Side-chain swaps in a nanobody against a Yersinia peptide-methionine (S)-S-oxide reductase

Target sequence, possibly a single domain of the enzyme: MDSQMTSSYVWEEIHSFQSVSEFNRFQEWINHQLNNGFIAEIPVAEYYASENFHERWFQKKSGEVWRLVNPDFPFLGYWGPIK

Starting nanobody: DVQLVESGGGLVQAGGSLRVSCAASGRDTDFFAMGWFRQAPGKEREFVAAIRWIGGTTYYADSVKGRFTISRDSAKNTVYLQMNSLKPEDTAVYYCAAERSFGYIIPDKSSTYNYWGQGTQVTVSS

The two are predicted to dock like this:
């Protein structure tokens, strides 16, 4: 029991989206997670860089919160946990 | 349905190199990741390497970092594992696997992979 509890479903942090196709595939995946009720979208309390970048926050059932910051050239976006 | 076919296994001397490949065919080949696992006799199957289908991010088990390289040919739905500086402890059946259901998670767990090949034997002699 204990050996697998801490390693289940570790999300991948993404430091840049390499293409529009990659970002679109990711958005389809996150929307699927929302639609199935696996995660909830919550209000943004604190922007990653500035409010000029579109940002969304998502919460796992564990309470862990992750941010999606849209690409806006020359910034290539970000997906990662909020501490 | 998806079919995964490994090839390129064989016998090689310690210190040598070998390249195995895995071709994916069928419907629904829009994977999130493909990877390699290996199993030696009497041991549990272990993670070797994986590659993110889009973007190409790679992951390696610590035991193979710096010696093995995973790569892909997106035009052919094929992944490769280049194995250099081979050791006798690398002897195993190497299984190709593909993950299509779990999305953007670190792809180092066999339990998240949906499709598996039949395996190819790699034997490293001393």
């Amino acid at each position: 029991m204990d050996s697998q509890m801490t390693s289940s479903y570790v999300w991948e942090e993404i430091h840049s989206f390499q293409s529009v196709s990659e970002f679109n595939r990711f958005q389809e995946w996150i929307n699927h997670q929302l639609n199935n009720g696996f995660i909830a979208e919550i209000p943004v309390a604190e922007y990653y860089a500035s409010e000029n970048f579109h940002e969304r926050w998502f919460q796992k059932k564990s309470g862990e919160v992750w941010r999606l910051v849209n690409p806006d050239f020359p910034f290539l976006g970000y997906w990662g946990p909020i501490k | 349905d998806v079919q995964l076919v490994e090839s390129g296994g064989g016998l090689v001397q310690a210190g040598g190199s070998l390249r195995v490949s895995c071709a994916a065919s069928g419907r629904d080949t829009d994977f999130f990741a493909m990877g390699w696992f290996r199993q030696a006799p009497g041991k549990e199957r272990e993670f070797v390497a994986a590659i993110r289908w889009i973007g190409g991010t790679t992951y390696y088990a610590d035991s193979v970092k710096g010696r093995f390289t995973i790569s892909r040919d997106s035009a052919k739905n094929t992944v490769y594992l280049q194995m250099n500086s081979l050791k006798p402890e690398d002897t195993a059946v190497y299984y190709c696997a593909a993950e299509r259901s779990f999305g953007y998670i670190i792809p180092d767990k066999s339990s998240t992979y949906n499709y598996w090949g039949q395996g190819t034997q790699v034997t490293v002699s001393s």

The site on the target combines loop residues Tyr9, Val10, Trp11, Glu12 and Ile14 with helical residues Ser8, Ser21, Glu22, Arg25, Phe26 and Trp29. All three of the nanobody's binding loops, CDR1 to CDR3, reach it. Numbering runs sequentially along each chain and follows no antibody scheme.

Every structure and outcome here is computed rather than measured. Each candidate is made from the best design so far, called the current lead, and compared with it. Swaps are always in the binder.

1. Does valine in place of Ile105, in CDR3, leave predicted binding unchanged? Result: No, it goes down. Isoleucine rests against the target's Tyr9, and with valine the binder cannot be placed confidently. Valine is similarly hydrophobic but a carbon shorter, so reach may matter here. The starting design remains the current lead.

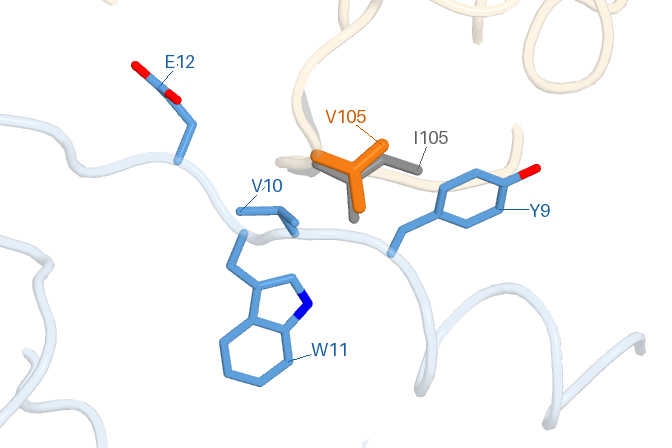
Valine in place of Ile105 beside target Tyr9, Val10, Trp11 and Glu12, with the old side chain gray, the new one orange and target residues blue. These views use one predicted model apiece and draw its polar contacts as dashes; the text counts only contacts that most of the models share.

2. What would you expect from valine in place of Lys109, also in CDR3? Result: Expect weaker binding, and the swap is dropped. The lysine has no steady contact with the target, yet the candidate's pose is uncertain. The contacts do not explain this loss.

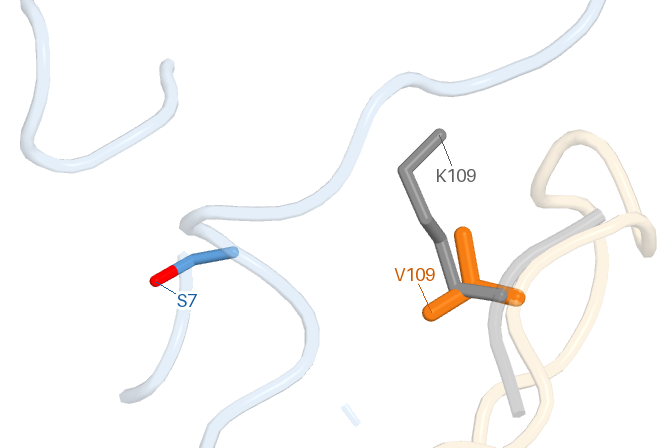
Valine in place of Lys109, with target Ser7.

3. Predict how glycine in place of Tyr104, together with tyrosine in place of Ile105, affects target engagement. Result: Predicted engagement is far weaker, so neither swap is kept. Tyr104 lies against the target's Phe26 and Trp29 and forms a backbone-to-backbone hydrogen bond with its Glu12. The candidate yields no reliable pose. Glycine removes a ring and loosens CDR3, while tyrosine adds bulk near target Tyr9; either could be responsible.

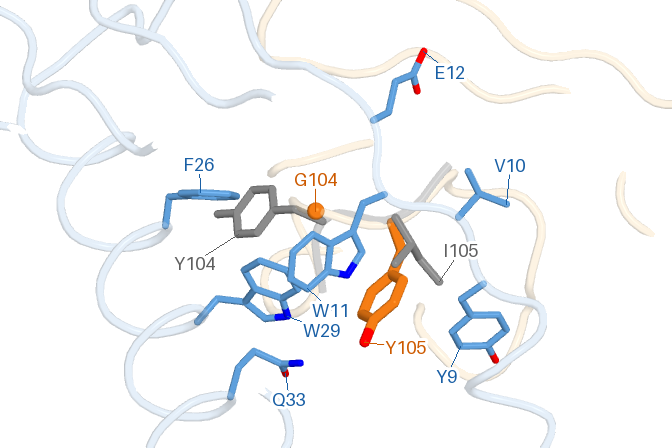
Glycine in place of Tyr104 and tyrosine in place of Ile105, with target Tyr9, Glu12, Phe26 and Trp29.

4. Does serine in place of Tyr104, on its own, leave modelled binding unchanged? Result: No, it falls sharply, and the current lead stands. No dependable pose emerges. Serine could in principle make the same backbone bond to target Glu12, but it is too small and polar to cover the target's Phe26 and Trp29. This suggests that the ring itself matters.

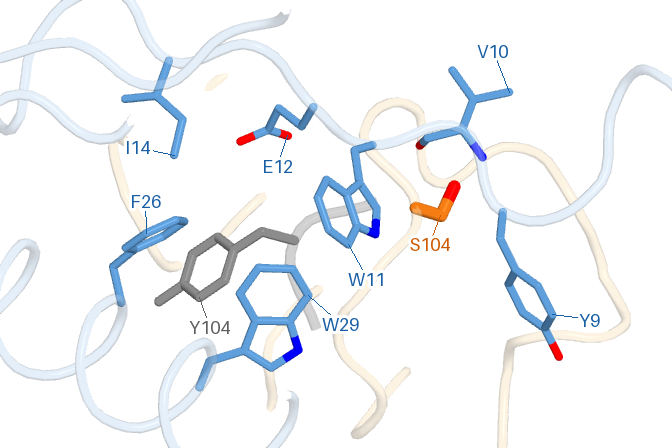
Serine in place of Tyr104, overlaid on the earlier pose, with target Glu12, Ile14, Phe26 and Trp29.

5. What would you expect from tyrosine in place of both Phe32, in CDR1, and Phe102, in CDR3? Result: Expect roughly unchanged binding. Position 32 keeps its contact with target Arg25 and adds Trp29. Position 102 keeps target Tyr9 and its backbone hydrogen bond to Trp29, and also reaches Met5 and Thr6. Elsewhere, binder Ile54 meets target Ser21, and binder Ser111 hydrogen-bonds to Tyr9. The added hydroxyls seem tolerated, but the extra contacts bring no clear gain, and the pair is not carried forward.

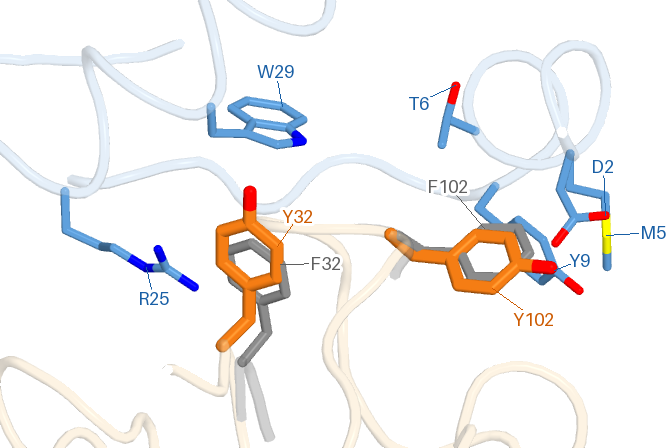
Tyrosine in place of Phe32 and Phe102, with target Met5, Thr6, Tyr9, Arg25 and Trp29.

6. Predict the consequence of asparagine in place of Tyr59, in CDR2. Result: Engagement is computed to be much weaker, and tyrosine stays. It hydrogen-bonds to the target's Glu12, whereas the candidate has no trustworthy pose. Asparagine can also donate hydrogen bonds, but it is shorter and has no ring, so it may fail to fill the space beside the glutamate.

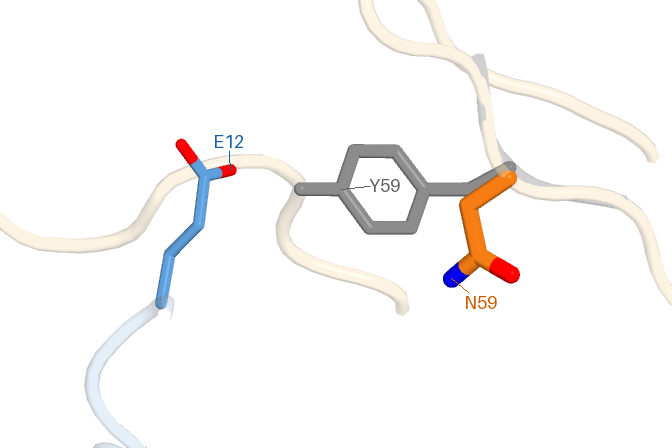
Asparagine in place of Tyr59, overlaid on the earlier pose, with target Glu12.

7. Does glutamine in place of Thr112, in CDR3, leave predicted binding unchanged? Result: No, it goes up, and this candidate becomes the current lead. Both side chains touch the target's Tyr9, but now binder Lys109 also leans against that residue and binder Ser111 hydrogen-bonds to it. The longer, unbranched glutamine may help the loop settle around the ring. The Ser111 bond also appears in candidate 5, so it is unlikely to be the whole explanation.

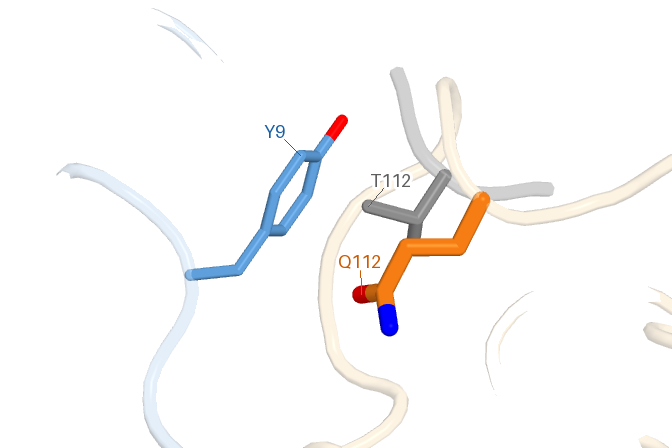
Glutamine in place of Thr112, with target Tyr9.

8. What would you expect from tryptophan in place of Phe32? Result: Expect stronger binding; the swap joins Gln112 in the current lead. Phenylalanine by now touches target Arg25 and Trp29, and tryptophan keeps both partners, although binder Tyr104 loses a contact with Arg25. The broader indole ring plausibly covers these residues better, and its electron-rich face suits a positively charged arginine.

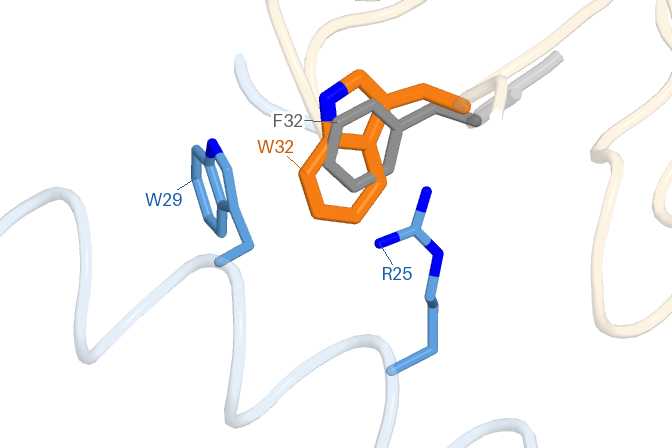
Tryptophan in place of Phe32, with target Arg25 and Trp29.

9. Predict the consequence of arginine in place of Tyr59 along with valine in place of Tyr104. Result: Modelled engagement drops steeply, and both swaps are discarded. In the current lead, Tyr59 lies along target Glu12 and hydrogen-bonds to it, while Tyr104 covers the target's Ile14, Phe26 and Trp29. The candidate cannot be positioned with confidence. Arginine might pair with a glutamate, but two rings disappear at once, and their effects cannot be separated.

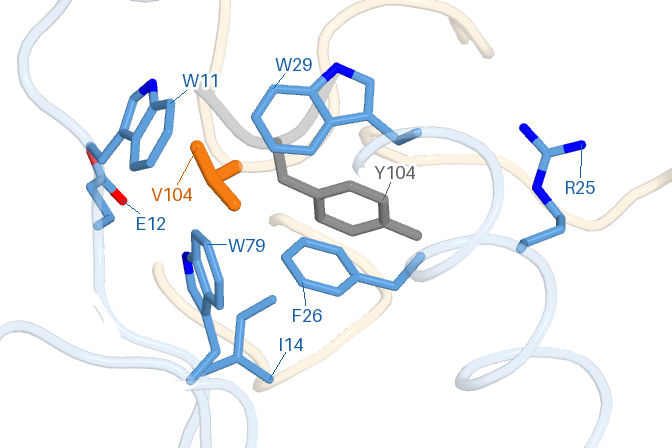
Valine in place of Tyr104, with target Glu12, Ile14, Phe26 and Trp29.

10. Do asparagine in place of Asp30, in CDR1, and phenylalanine in place of Tyr59 leave predicted binding unchanged? Result: No, it rises, and both enter the current lead. Asn30 sheds a negative charge and keeps the backbone hydrogen bond to target Arg25. Phe59 gives up the hydrogen bond to target Glu12 but still rests against it. Neither swap can be credited alone. Read alongside candidate 6, this suggests that position 59 needs its ring more than its hydroxyl.

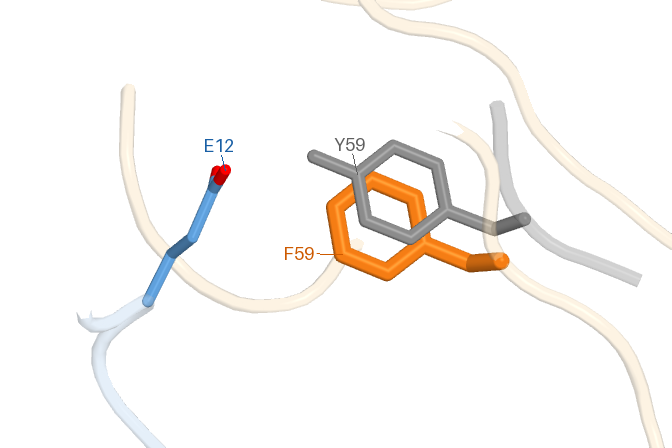
Phenylalanine in place of Tyr59, with target Glu12.

11. What would you expect from serine in place of Arg52, in CDR2, with threonine in place of Ser101, in CDR3? Result: Expect much weaker binding, so the current lead holds. Arg52 forms a salt bridge with target Glu12, Ser101 has no consistent partner, and the candidate's placement is unresolved. Serine lacks arginine's charge and length, making that swap the likelier cause, though neither is tested alone.

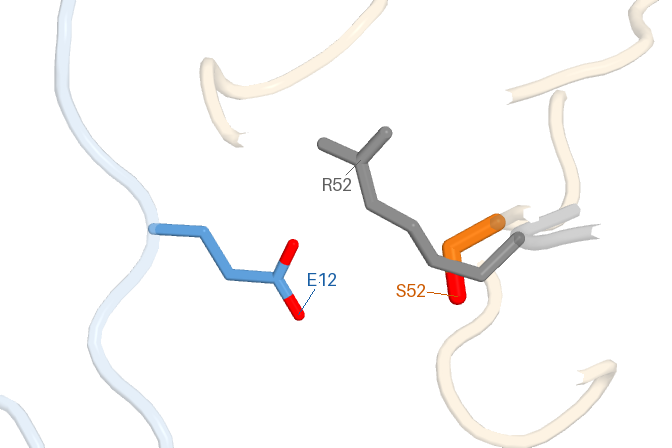
Serine in place of Arg52, overlaid on the earlier pose, with target Glu12.

12. Predict the consequence of alanine in place of Tyr104. Result: Far weaker engagement is predicted, and the swap is set aside. The model finds no convincing pose. A methyl group cannot span the target's Ile14, Phe26 and Trp29 as tyrosine does. Since nonpolar alanine and polar serine both fare badly, lost size seems the common problem.

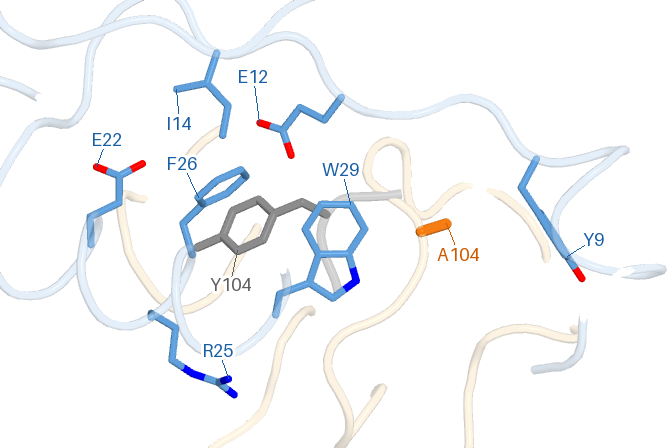
Alanine in place of Tyr104, overlaid on the earlier pose, with target Ile14, Phe26 and Trp29.

13. Does proline in place of Ile105 leave computed binding unchanged? Result: No, it goes down a long way, and isoleucine stays. In the current lead, Ile105 nestles among the target's Tyr9, Trp11 and Trp29; with proline the pose is in doubt. Like valine, proline has less reach. It also restricts the backbone between binder Tyr104 and Ile106, which hydrogen-bond to the target's main chain, and that may explain the heavier penalty.

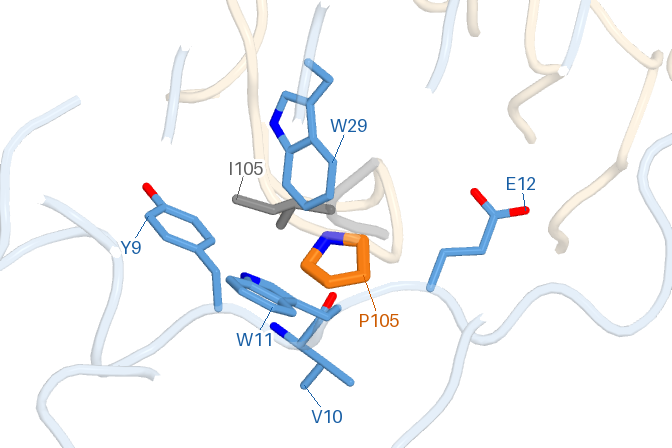
Proline in place of Ile105, overlaid on the earlier pose, with target Tyr9, Trp11 and Trp29.

14. What would you expect from leucine in place of Ile54, in CDR2, with lysine in place of Tyr104? Result: Expect far weaker binding; neither swap is retained. Ile54 sits against the target helix at Ser21, Glu22 and Arg25, and the candidate has no secure placement. Lysine would put a flexible, charged chain on the hydrophobic patch that Tyr104 covers. That could account for the loss, leaving leucine's effect unknown.

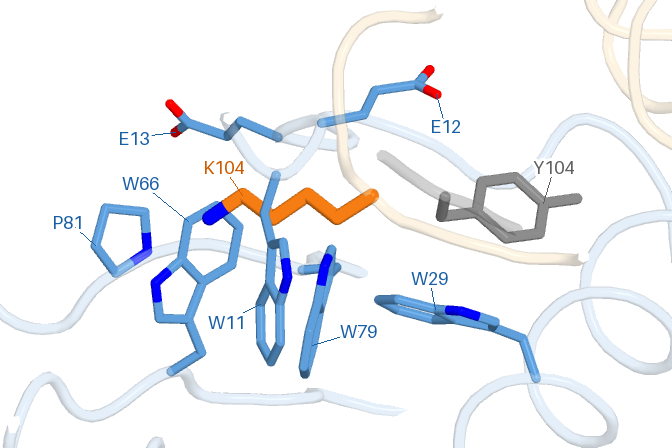
Lysine in place of Tyr104, overlaid on the earlier pose, with target Trp11, Glu12 and Trp29.

15. Predict the consequence of leucine in place of Phe31, in CDR1, with asparagine in place of Tyr104. Result: Predicted engagement is greatly reduced, and the current lead is unchanged. The pose is again unreliable. Phe31 hydrogen-bonds to target Arg25 through its backbone, which leucine could also do. Small, polar asparagine seems a poor match for the target's Phe26 and Trp29, though leucine may share the blame.

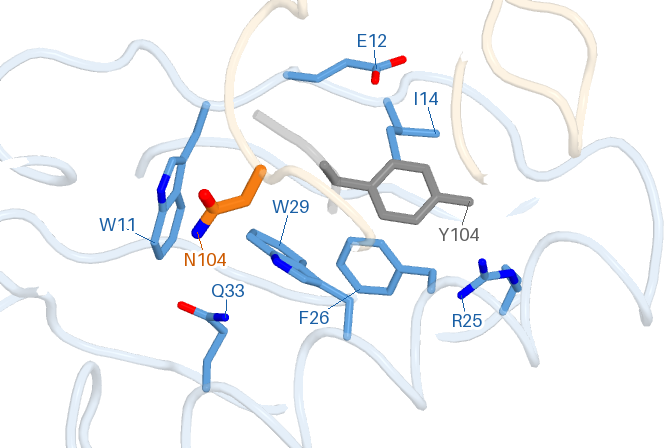
Asparagine in place of Tyr104, overlaid on the earlier pose, with target Ile14, Phe26 and Trp29.

16. Does leucine in place of Phe102 leave modelled binding unchanged? Result: No, it declines steeply, and phenylalanine stays. Leucine still touches target Tyr9, but the backbone hydrogen bond to target Trp29 is gone. Binder Lys109 and Ser111 also lose their hold on Tyr9. A flat ring may keep this part of CDR3 in position, consistent with tyrosine being tolerated in candidate 5.

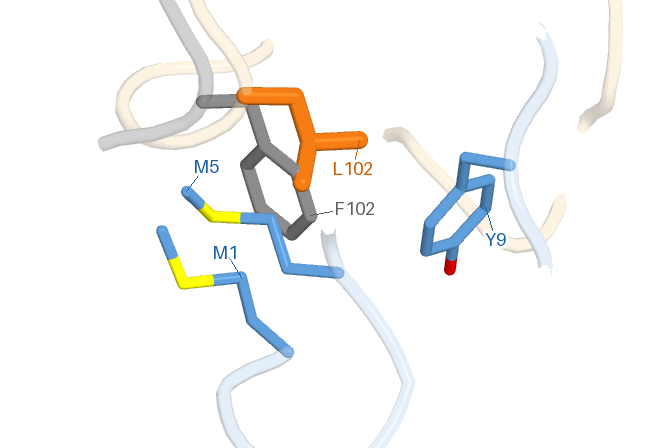
Leucine in place of Phe102, with target Met1, Met5 and Tyr9.

17. What would you expect from alanine in place of Gly55, in CDR2? Result: Expect much weaker binding, and the swap is left out. Glycine only grazes target Glu22, yet the alanine candidate has no well-defined pose. So slight a contact explains little. The methyl group may crowd the site, or the loop may need a backbone shape that favors glycine.

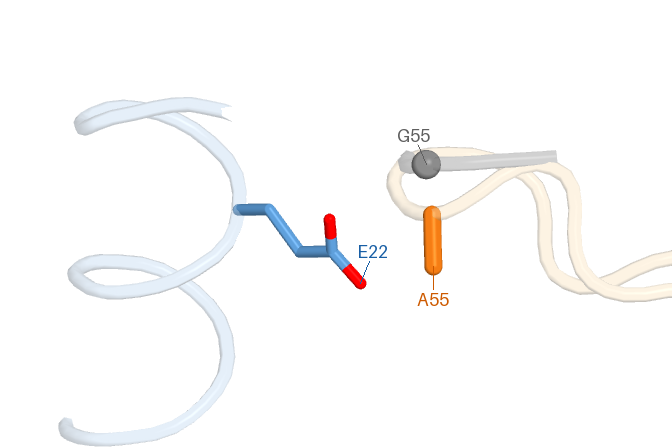
Alanine in place of Gly55, overlaid on the earlier pose, with target Glu22.

The best design overall is candidate 10, which carries Asn30, Trp32, Phe59 and Gln112. Its modelled interface is confident, and it is predicted to bind far better than the starting nanobody.

Final sequence: DVQLVESGGGLVQAGGSLRVSCAASGRDTNFWAMGWFRQAPGKEREFVAAIRWIGGTTFYADSVKGRFTISRDSAKNTVYLQMNSLKPEDTAVYYCAAERSFGYIIPDKSSQYNYWGQGTQVTVSS

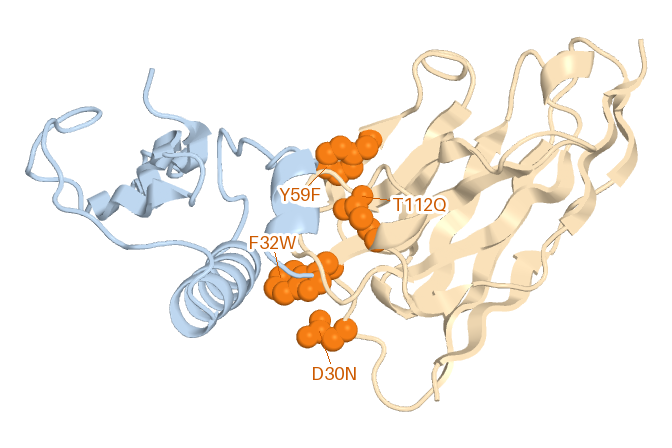
The final complex, with the target pale blue, the binder pale orange and side chains that differ from the start shown as orange spheres.

For this target, the predictions favor a CDR3 that lays large hydrophobic side chains on an aromatic surface. Binder Tyr104 covers target Ile14, Phe26 and Trp29, while Ile105 fits among Tyr9, Trp11 and Trp29. The backbones of binder Tyr104 and Ile106 pair with target Glu12 and Val10. Around target Tyr9, the predictions favor an aromatic residue at binder position 102 and glutamine at 112, supported by Lys109 and Ser111.

At target Arg25, they favor tryptophan at binder position 32, with backbone hydrogen bonds from positions 30 and 31 and Ile54 alongside on the helix. At target Glu12, they favor keeping the salt bridge from binder Arg52 and a ring at 59, where the hydroxyl appears dispensable.

The predictions argue against small side chains at binder position 104, valine or proline at 105, leucine at 102 and asparagine at 59. They also favor leaving Gly55 and Lys109 alone, since swaps there lower predicted binding even when the original residue has little or no contact with the target.